# Antibody variants against the acyl carrier protein AcpXL

Target, bacterial AcpXL: MPQPASAQIEEGVIDVLKNVSRRPIEPMLQSDLVADLGFDSLQVLEVIAELEDRFDISIPLNDVPATRTVAQVVAQVAALVEGRSSA

Starting antibody Fv (chains H: and L:, each numbered sequentially; target residues take no prefix): VH: QVQLVQSGAEVKKPGASVKVSCKASGYTFTSKRIHWVRQAPGQGLEWMGWINPRSGNTNYAQKVQGRVTMTADTSTSTAYMDLRSLRSDDTAVYYCARRLGVLALGVWGQGTTVTVSS VL: DIVMTQTPLSLSVTPGQPASISCKSSQSLMYSDDFDLLYWYLQKPGQPPQLLIYEASNRASGVPDRFSGSGSGTDFTLKISRVEAEDVGIYYCMQTFQRPWTFGQGTKVEIK

Structure prediction before any mutation:
């Protein structure tokens, strides 16, 4: 069965997090990128850049707080993908 | 190694169009946006926009909106920048560039000189 | 658009002496408390720009330690502790905080 669009976005976000991480991680929706997954600020910026390229979106940096859960990242990506495709 | 190789110099008359190519190698072409930056003689650098080769979606700087079309051919790993209704102030070196990790524009093509003269 | 203003626009330096270039942005480039989305490039004659400094203060791979970047928010500085002949060219700051991405006007550095 084809995966729903939100499941594809979640999978892609987790994929990016694993690829940017310097260590093995098991991201869960409630995981905080910094506090739980150990990302530093440069890694967070790299994650943002990879998500922009992968999902063909523009993530406003003013809207990216220092702490953020995987679920929040997925929700932001999903909203941006939907806004882009409605054009 | 990652490379961006551009097409050769062009001389055009006002009102014409130019299409500059940027052939990518050493990475998965569809994994990164291609940015275009130009530089008029004796002037600074001007970001023109980008194309996402995976989707074909673009974002253009307002100054060139309406006159530029950026495209990508995934079968040849080549991005294109087509600038129409050329004016003399479009005379510039045109660069393609892409991100290298967190290094915004870390990989650059060699540049393509476009001269617009009557 | 974020306006990037460099000073000076031209700099003539005796070999071995320091050089300092200022870049000011029309609005803050601070992404987080940790860094600013500000980059420095060197364009040598006849070459494309090459990255020197990323996120205000980090040297790119292979960039000599005589180059250093500093500053935060709206005020940024590139310093060359001892200018060498190979450092001749035009230096640009650039921001990626918001689109369109914008460059400073450039600072030409030459040896006198």
């Amino acid at each position: 069965m084809p995966q729903p669009a939100s499941a594809q976005i979640e999978e892609g976000v987790i994929d990016v997090l694993k690829n940017v991480s310097r260590r093995p991680i098991e991201p869960m929706l409630q995981s905080d990128l910094v506090a739980d997954l150990g990302f530093d600020s440069l890694q967070v910026l790299e994650v943002i850049a990879e998500l922009e390229d992968r999902f063909d979106i523009s993530i406003p940096l003013n809207d990216v707080p220092a702490t953020r859960t995987v679920a929040q990242v997925v929700a932001q990506v999903a909203a941006l993908v939907e806004g882009r495709s409605s054009a | 190694q990652v490379q961006l190789v551009q097409s050769g110099a062009e001389v055009k008359k006002p009102g014409a169009s130019v299409k500059v190519s940027c052939k990518a190698s050493g990475y998965t072409f569809t994994s990164k946006r291609i940015h275009w930056v130009r530089q008029a003689p004796g002037q600074g650098l001007e970001w023109m926009g980008w194309i996402n080769p995976r989707s074909g979606n673009t974002n253009y700087a307002q100054k060139v909106q309406g006159r530029v079309t950026m495209t990508a051919d995934t079968s040849t790993s080549t991005a294109y920048m087509d600038l129409r209704s050329l004016r003399s102030d479009d005379t510039a070196v045109y660069y393609c560039a892409r991100r290298l990790g967190v290094l915004a524009l870390g990989v650059w093509g060699q540049g393509t000189t476009v001269t617009v003269s009557s | 658009d974020i306006v990037m203003t460099q000073t000076p626009l031209s700099l003539s330096v005796t070999p071995g002496q320091p050089a300092s270039i200022s870049c000011k942005s029309s609005q803050s480039l601070m992404y987080s408390d940790d860094f600013d989305l500000l980059y420095w490039y060197l364009q040598k004659p006849g070459q494309p720009p090459q990255l020197l400094i990323y996120e205000a203060s980090n040297r790119a791979s292979g960039v000599p330690d005589r180059f250093s970047g500093s500053g935060s928010g709206t005020d940024f500085t590139l310093k060359i502790s001892r200018v060498e002949a190979e450092d001749v060219g035009i230096y640009y700051c650039m921001q990626t905080f918001q689109r369109p991405w914008t460059f400073g006007q450039g600072t030409k550095v030459e040896i006198k």

All structures and changes in binding described here come from computation, not from experiment.

1. L:Phe35Met, in CDR-L1, leaves predicted binding unchanged from the starting design, which is the initial reference. Phenylalanine rests against the target's Ser41, Leu42 and Leu45, whereas methionine no longer reaches Leu45. Elsewhere, L:Arg99 gains a hydrogen bond to Ser58. Only a candidate that improves on the reference replaces it, so this mutation is set aside.

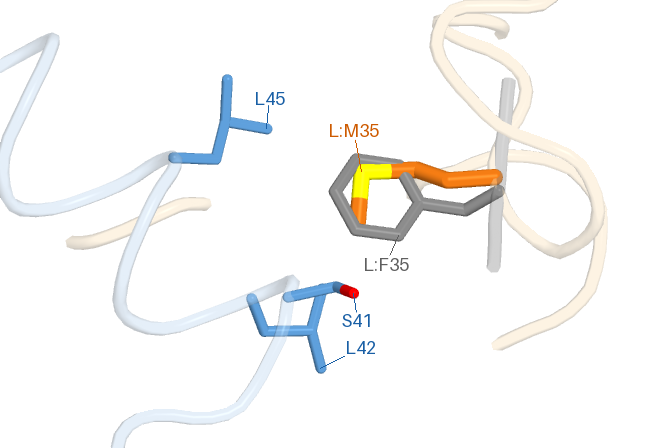
L:Phe35Met beside Ser41, Leu42 and Leu45, with the old side chain gray, the new one orange and target residues blue. The close-ups each come from a single predicted structure, whose polar contacts are dashed; only those that persist from model to model count as bonds in the text.

2. With H:Arg99Tyr + L:Glu55Thr, predicted affinity stays about the same. The CDR-H3 arginine gives up its contact with Ala49 and its salt bridges to Glu50 and Asp53, while the shorter threonine in CDR-L2 only grazes Leu42 and Leu45. New contacts may compensate, including a salt bridge from H:Lys32 to Asp53 and the packing of H:Leu103 against Leu45.

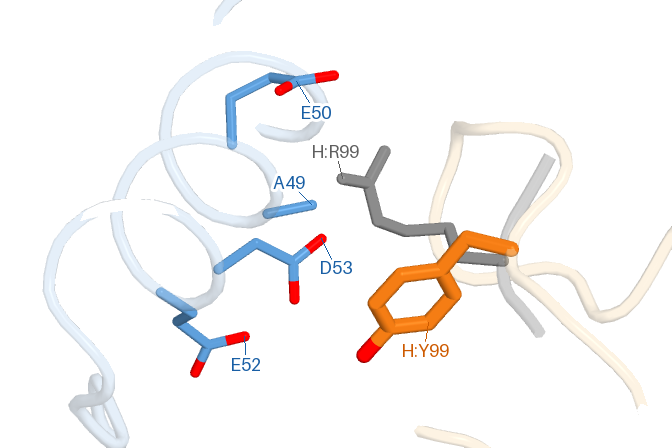
H:Arg99Tyr with the target's Ala49, Glu50, Glu52 and Asp53.

3. H:Lys32Glu, in CDR-H1, gives a poorer predicted binder. The lysine lies at the fringe of Glu50 and Asp53, so reversing its charge plausibly repels this acidic patch. The candidate cannot be placed reliably on the target, leaving its new contacts unknown.

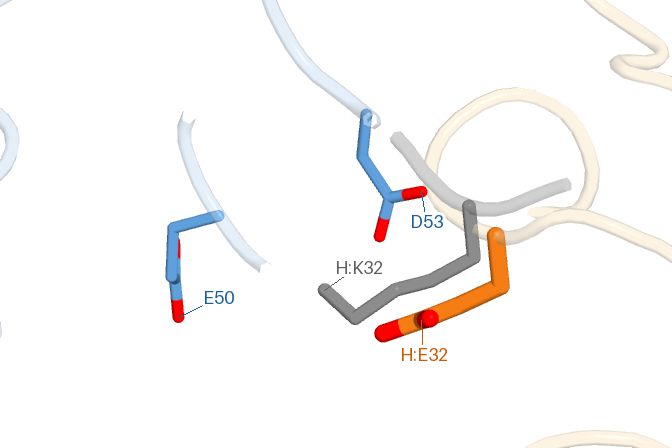
H:Lys32Glu with the target's Glu50 and Asp53.

4. H:Val102Arg + L:Leu37Ile makes no clear difference to predicted binding. In CDR-H3, arginine keeps valine's contact with Glu46 and extends to Leu42 and Leu45. In CDR-L1, isoleucine touches Leu45 as well as Leu61. Reaching more of the target is not in itself an advantage.

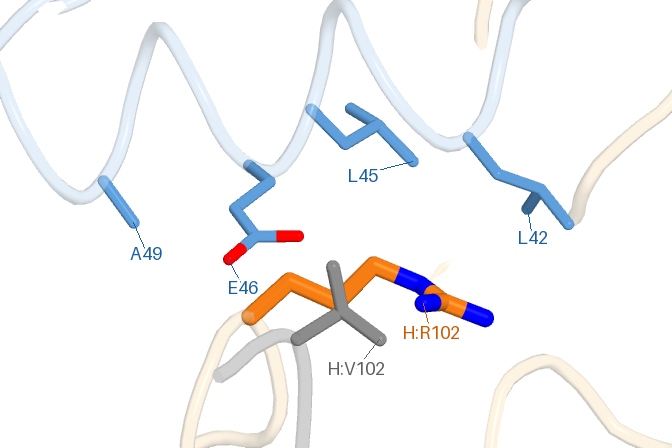
H:Val102Arg with the target's Leu42, Leu45, Glu46 and Ala49.

5. After H:Asn57Tyr in CDR-H2, the modelled interaction is about as strong as before. Asparagine's hydrogen bond to Asp56 disappears, but the ring lies against Asp56 and Arg84, and L:Arg99 bonds to Ser58. The gains and the loss may roughly cancel.

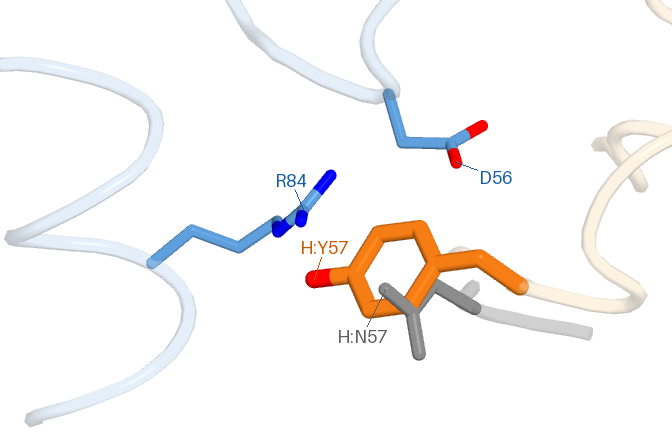
H:Asn57Tyr with the target's Asp56 and Arg84.

6. H:Arg33Tyr reduces predicted binding. This CDR-H1 arginine forms a salt bridge with Asp53 and donates hydrogen bonds to the backbone of Glu52 and Ile57. A neutral tyrosine probably cannot sustain that network, although the resulting complex is too uncertain to show what it does instead.

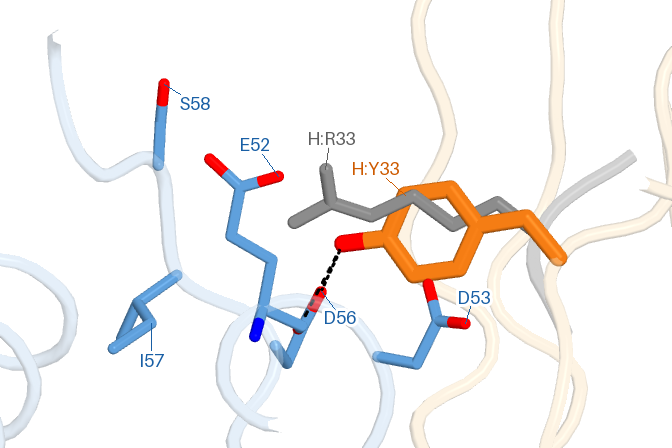
H:Arg33Tyr with the target's Glu52, Asp53, Asp56, Ile57 and Ser58.

7. L:Asp34Asn, in CDR-L1, leaves predicted affinity level. Aspartate hydrogen-bonds to Ser41, while asparagine makes no lasting contact with the target. Either that bond contributes little, or a new one between L:Arg99 and Ser58 makes up for it.

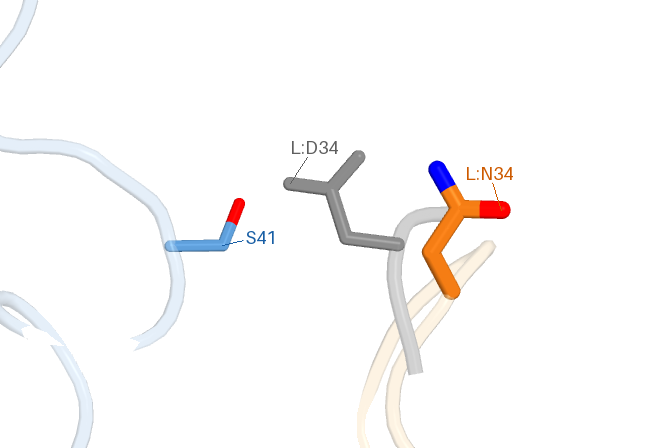
L:Asp34Asn with the target's Ser41.

8. For L:Tyr31Asn, also in CDR-L1, predicted binding is unchanged. The small polar side chain loses the ring's contact with Leu61, and the antibody shifts on the target. H:Trp50 now meets Asp56, while H:Arg33 releases the Glu52 backbone, so the result reflects more than a local substitution.

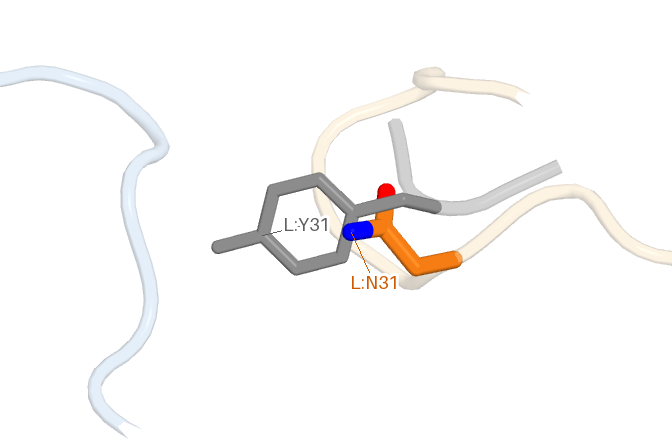
L:Tyr31Asn, with the old binder overlaid on the new pose and no target residue near enough to draw.

9. With H:Asn52Lys + L:Tyr31Ile, the modelled interaction gets weaker. In the reference, the CDR-H2 asparagine hydrogen-bonds to Asp56 and the Asp53 backbone, and the tyrosine touches Leu61. Lysine may be too long for that polar site despite its complementary charge. However, no dependable structure emerges, and neither mutation can be blamed alone.

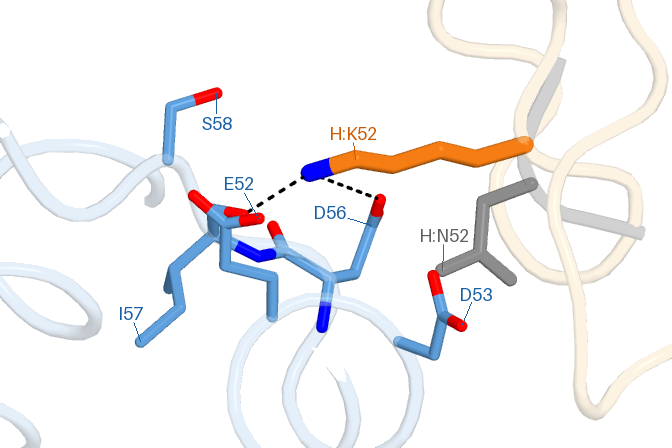
H:Asn52Lys with the target's Glu52, Asp53, Asp56, Ile57 and Ser58.

10. L:Phe35Val improves predicted binding, and this candidate becomes the reference. Valine touches only Leu45, where phenylalanine also covers Ser41 and Leu42, so its direct contacts do not explain the gain. Since the long methionine brings no benefit here, one inference is that a compact side chain lets CDR-L1 settle better against the helix.

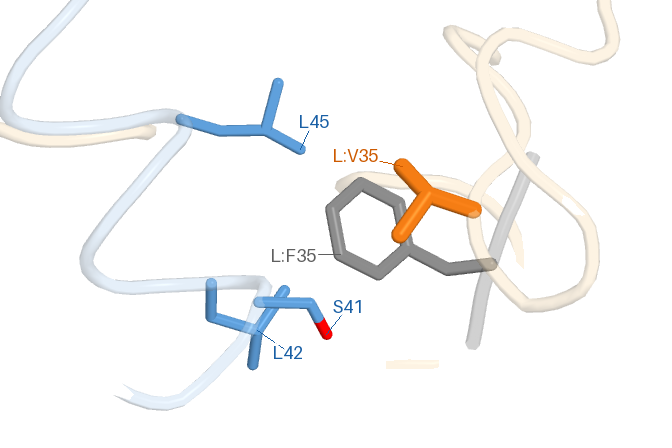
L:Phe35Val with the target's Ser41, Leu42 and Leu45.

11. H:Leu103Tyr + L:Tyr31Phe increases predicted affinity greatly, and both mutations are carried forward. In CDR-H3, leucine has no persistent target contact, whereas tyrosine lies against Leu45, Ala49, Glu52 and Leu61 and hydrogen-bonds to Glu52. L:Tyr31, which in the current reference touches Leu45, Leu61 and Val64, becomes a phenylalanine that also reaches Val44 and Ile48. Nearby, L:Ser32 gains a hydrogen bond to Ser41. The rings appear to cover a shared hydrophobic patch spanning the target's helix and loop, though their separate contributions are unknown.

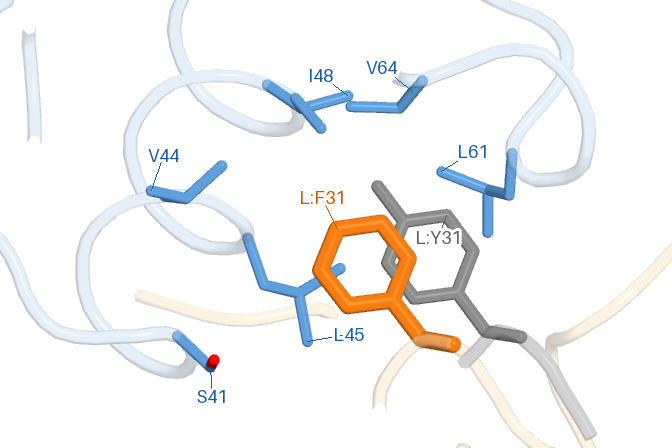
L:Tyr31Phe with the target's Ser41, Val44, Leu45, Ile48, Leu61 and Val64.

12. L:Val35Phe restores the starting residue, and predicted affinity decreases. Valine now sits against Ser41 and Leu42, but phenylalanine keeps only Ser41. Although L:Tyr54 picks up Leu42, H:Tyr103 loses Leu61 and L:Ser32 loses its bond to Ser41. Bulk here seems to unsettle the surrounding interface, and valine stays.

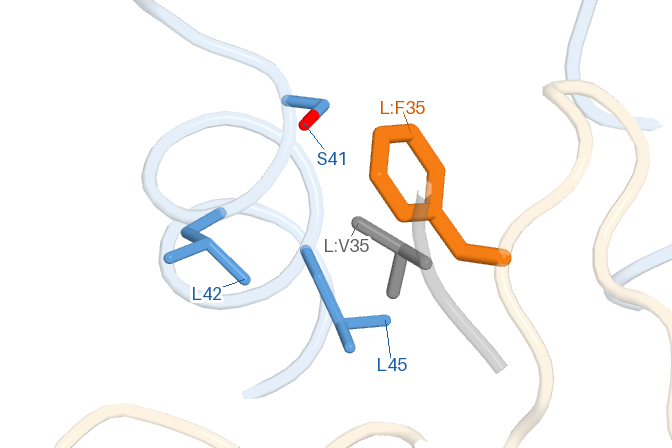
L:Val35Phe with the target's Ser41, Leu42 and Leu45.

13. H:Val102Gly yields a better predicted binder, which becomes the reference. Valine's side-chain contacts with Leu45 and Glu46 give way to a hydrogen bond from the glycine backbone to Glu46. Salt bridges also form from H:Arg99 to Glu46 and from H:Arg33 to Glu52, though H:Arg99 lets go of the Ala49 backbone. Glycine's flexibility may help CDR-H3 fit this acidic helix.

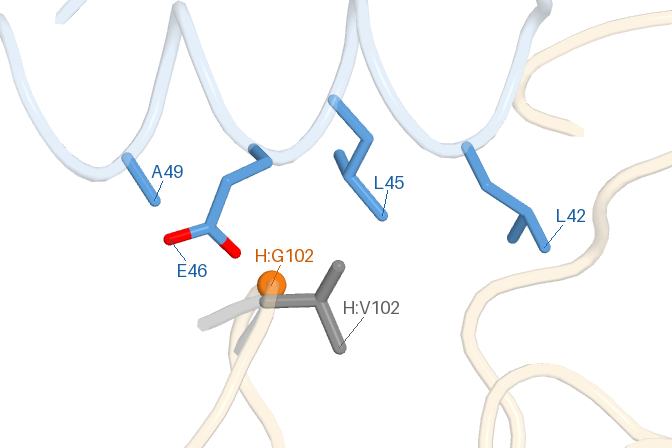
H:Val102Gly with the target's Leu42, Leu45, Glu46 and Ala49.

14. H:Arg54Leu, in CDR-H2, has no appreciable effect on predicted binding. The arginine only brushes the target's Asp53 and Arg54, and leucine is just as marginally in touch with the latter. So peripheral a position probably depends little on charge.

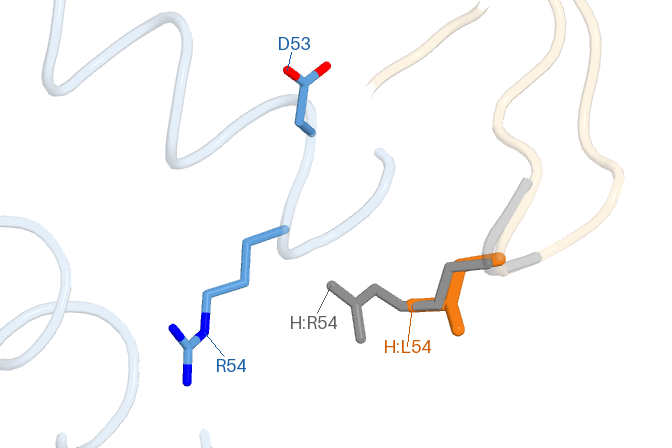
H:Arg54Leu with the target's Asp53 and Arg54.

15. With H:Asn52Asp, predicted affinity holds steady. Aspartate loses the hydrogen bonds to Asp56 and the Asp53 backbone and puts a negative charge beside Asp56. Neighbouring arginines may absorb the cost: H:Arg33 moves a salt bridge from Asp53 to Asp56, and H:Arg54 bonds to the backbone of the target's Arg54.

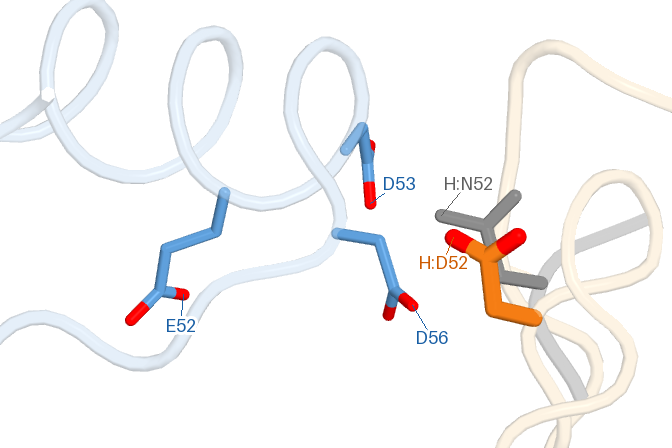
H:Asn52Asp with the target's Glu52, Asp53 and Asp56.

16. L:Phe97Glu, in CDR-L3, makes the modelled interaction neither stronger nor weaker. The ring's contact with Asn62 is lost, and glutamate merely skims Leu61. Aromatic packing against this polar loop residue appears to be worth little.

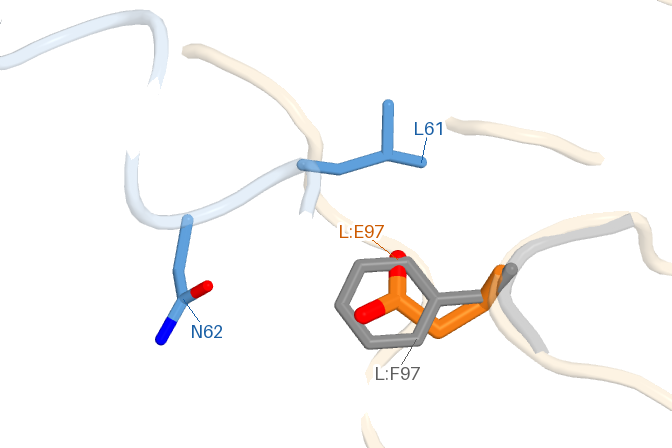
L:Phe97Glu with the target's Leu61 and Asn62.

17. H:Tyr103Phe leaves predicted binding unchanged. Removing the hydroxyl removes the hydrogen bond to Glu52, but the ring keeps its neighbours and adds Ile48. This suggests that the ring matters more than the hydroxyl. The reference retains tyrosine.

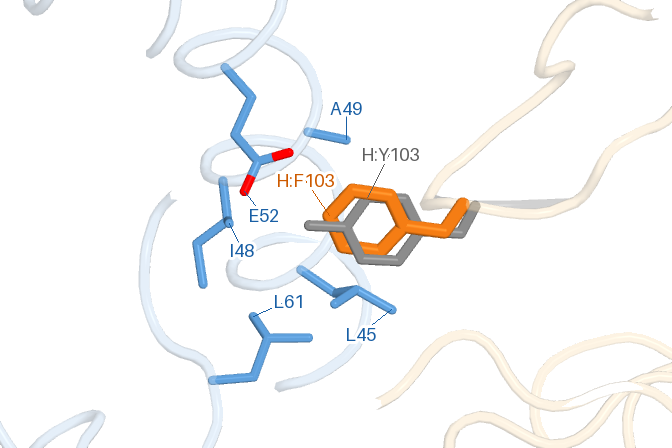
H:Tyr103Phe with the target's Leu45, Ile48, Ala49, Glu52 and Leu61.

18. H:Leu100Asn, in CDR-H3, gives a comparable predicted binder. Neither side chain engages the target consistently. H:Arg99 and H:Gly102 lose their bonds to Glu46, while H:Arg99 regains the Ala49 backbone and H:Arg33 adds contacts with Asp53. The Glu46 bonds therefore look replaceable, and may not fully account for the benefit of glycine.

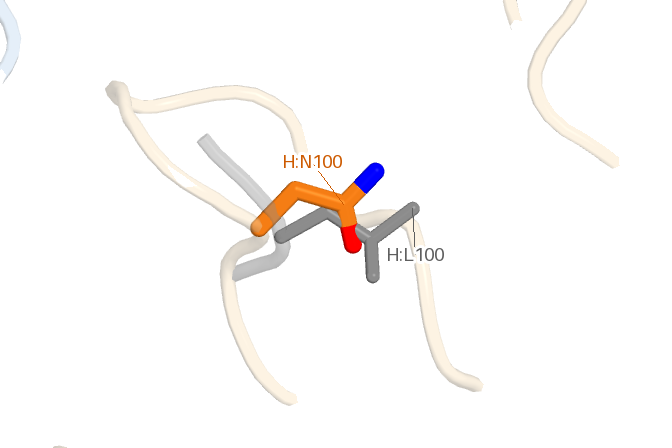
H:Leu100Asn, with no target residue near enough to draw.

The best design overall is candidate 13, which carries H:Val102Gly + H:Leu103Tyr + L:Tyr31Phe + L:Phe35Val and is a far better predicted binder than the starting antibody.

Its sequence: VH: QVQLVQSGAEVKKPGASVKVSCKASGYTFTSKRIHWVRQAPGQGLEWMGWINPRSGNTNYAQKVQGRVTMTADTSTSTAYMDLRSLRSDDTAVYYCARRLGGYALGVWGQGTTVTVSS VL: DIVMTQTPLSLSVTPGQPASISCKSSQSLMFSDDVDLLYWYLQKPGQPPQLLIYEASNRASGVPDRFSGSGSGTDFTLKISRVEAEDVGIYYCMQTFQRPWTFGQGTKVEIK

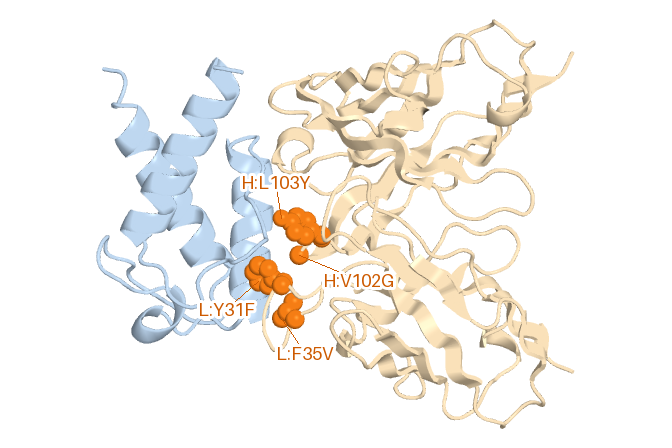
The whole final complex, with the target pale blue, the binder pale orange and the side chains that differ from the start as orange spheres.

Against AcpXL, the predictions favor aromatic rings at H:103 and L:31, covering the hydrophobic surface around Leu45, Ile48, Leu61 and Val64. Tyrosine and phenylalanine serve about equally at H:103, while the support for phenylalanine at L:31 comes only from a paired mutation. Beside these rings, small residues are preferred: valine at L:35 and glycine at H:102.

For the acidic surface running from Glu46 to Asp56, the predictions favor positive charge and hydrogen-bond donors. H:Lys32, H:Arg33 and H:Arg99 supply the salt bridges, and H:Asn52, H:Ser55 and H:Asn57 surround Asp56. Some of this network can be rearranged without a predicted cost, and H:54, H:100, L:34 and L:97 also tolerate the substitutions tried. The predictions argue against an acid at H:32, tyrosine in place of H:Arg33, a bulky ring at L:35, and the pairing of lysine at H:52 with isoleucine at L:31.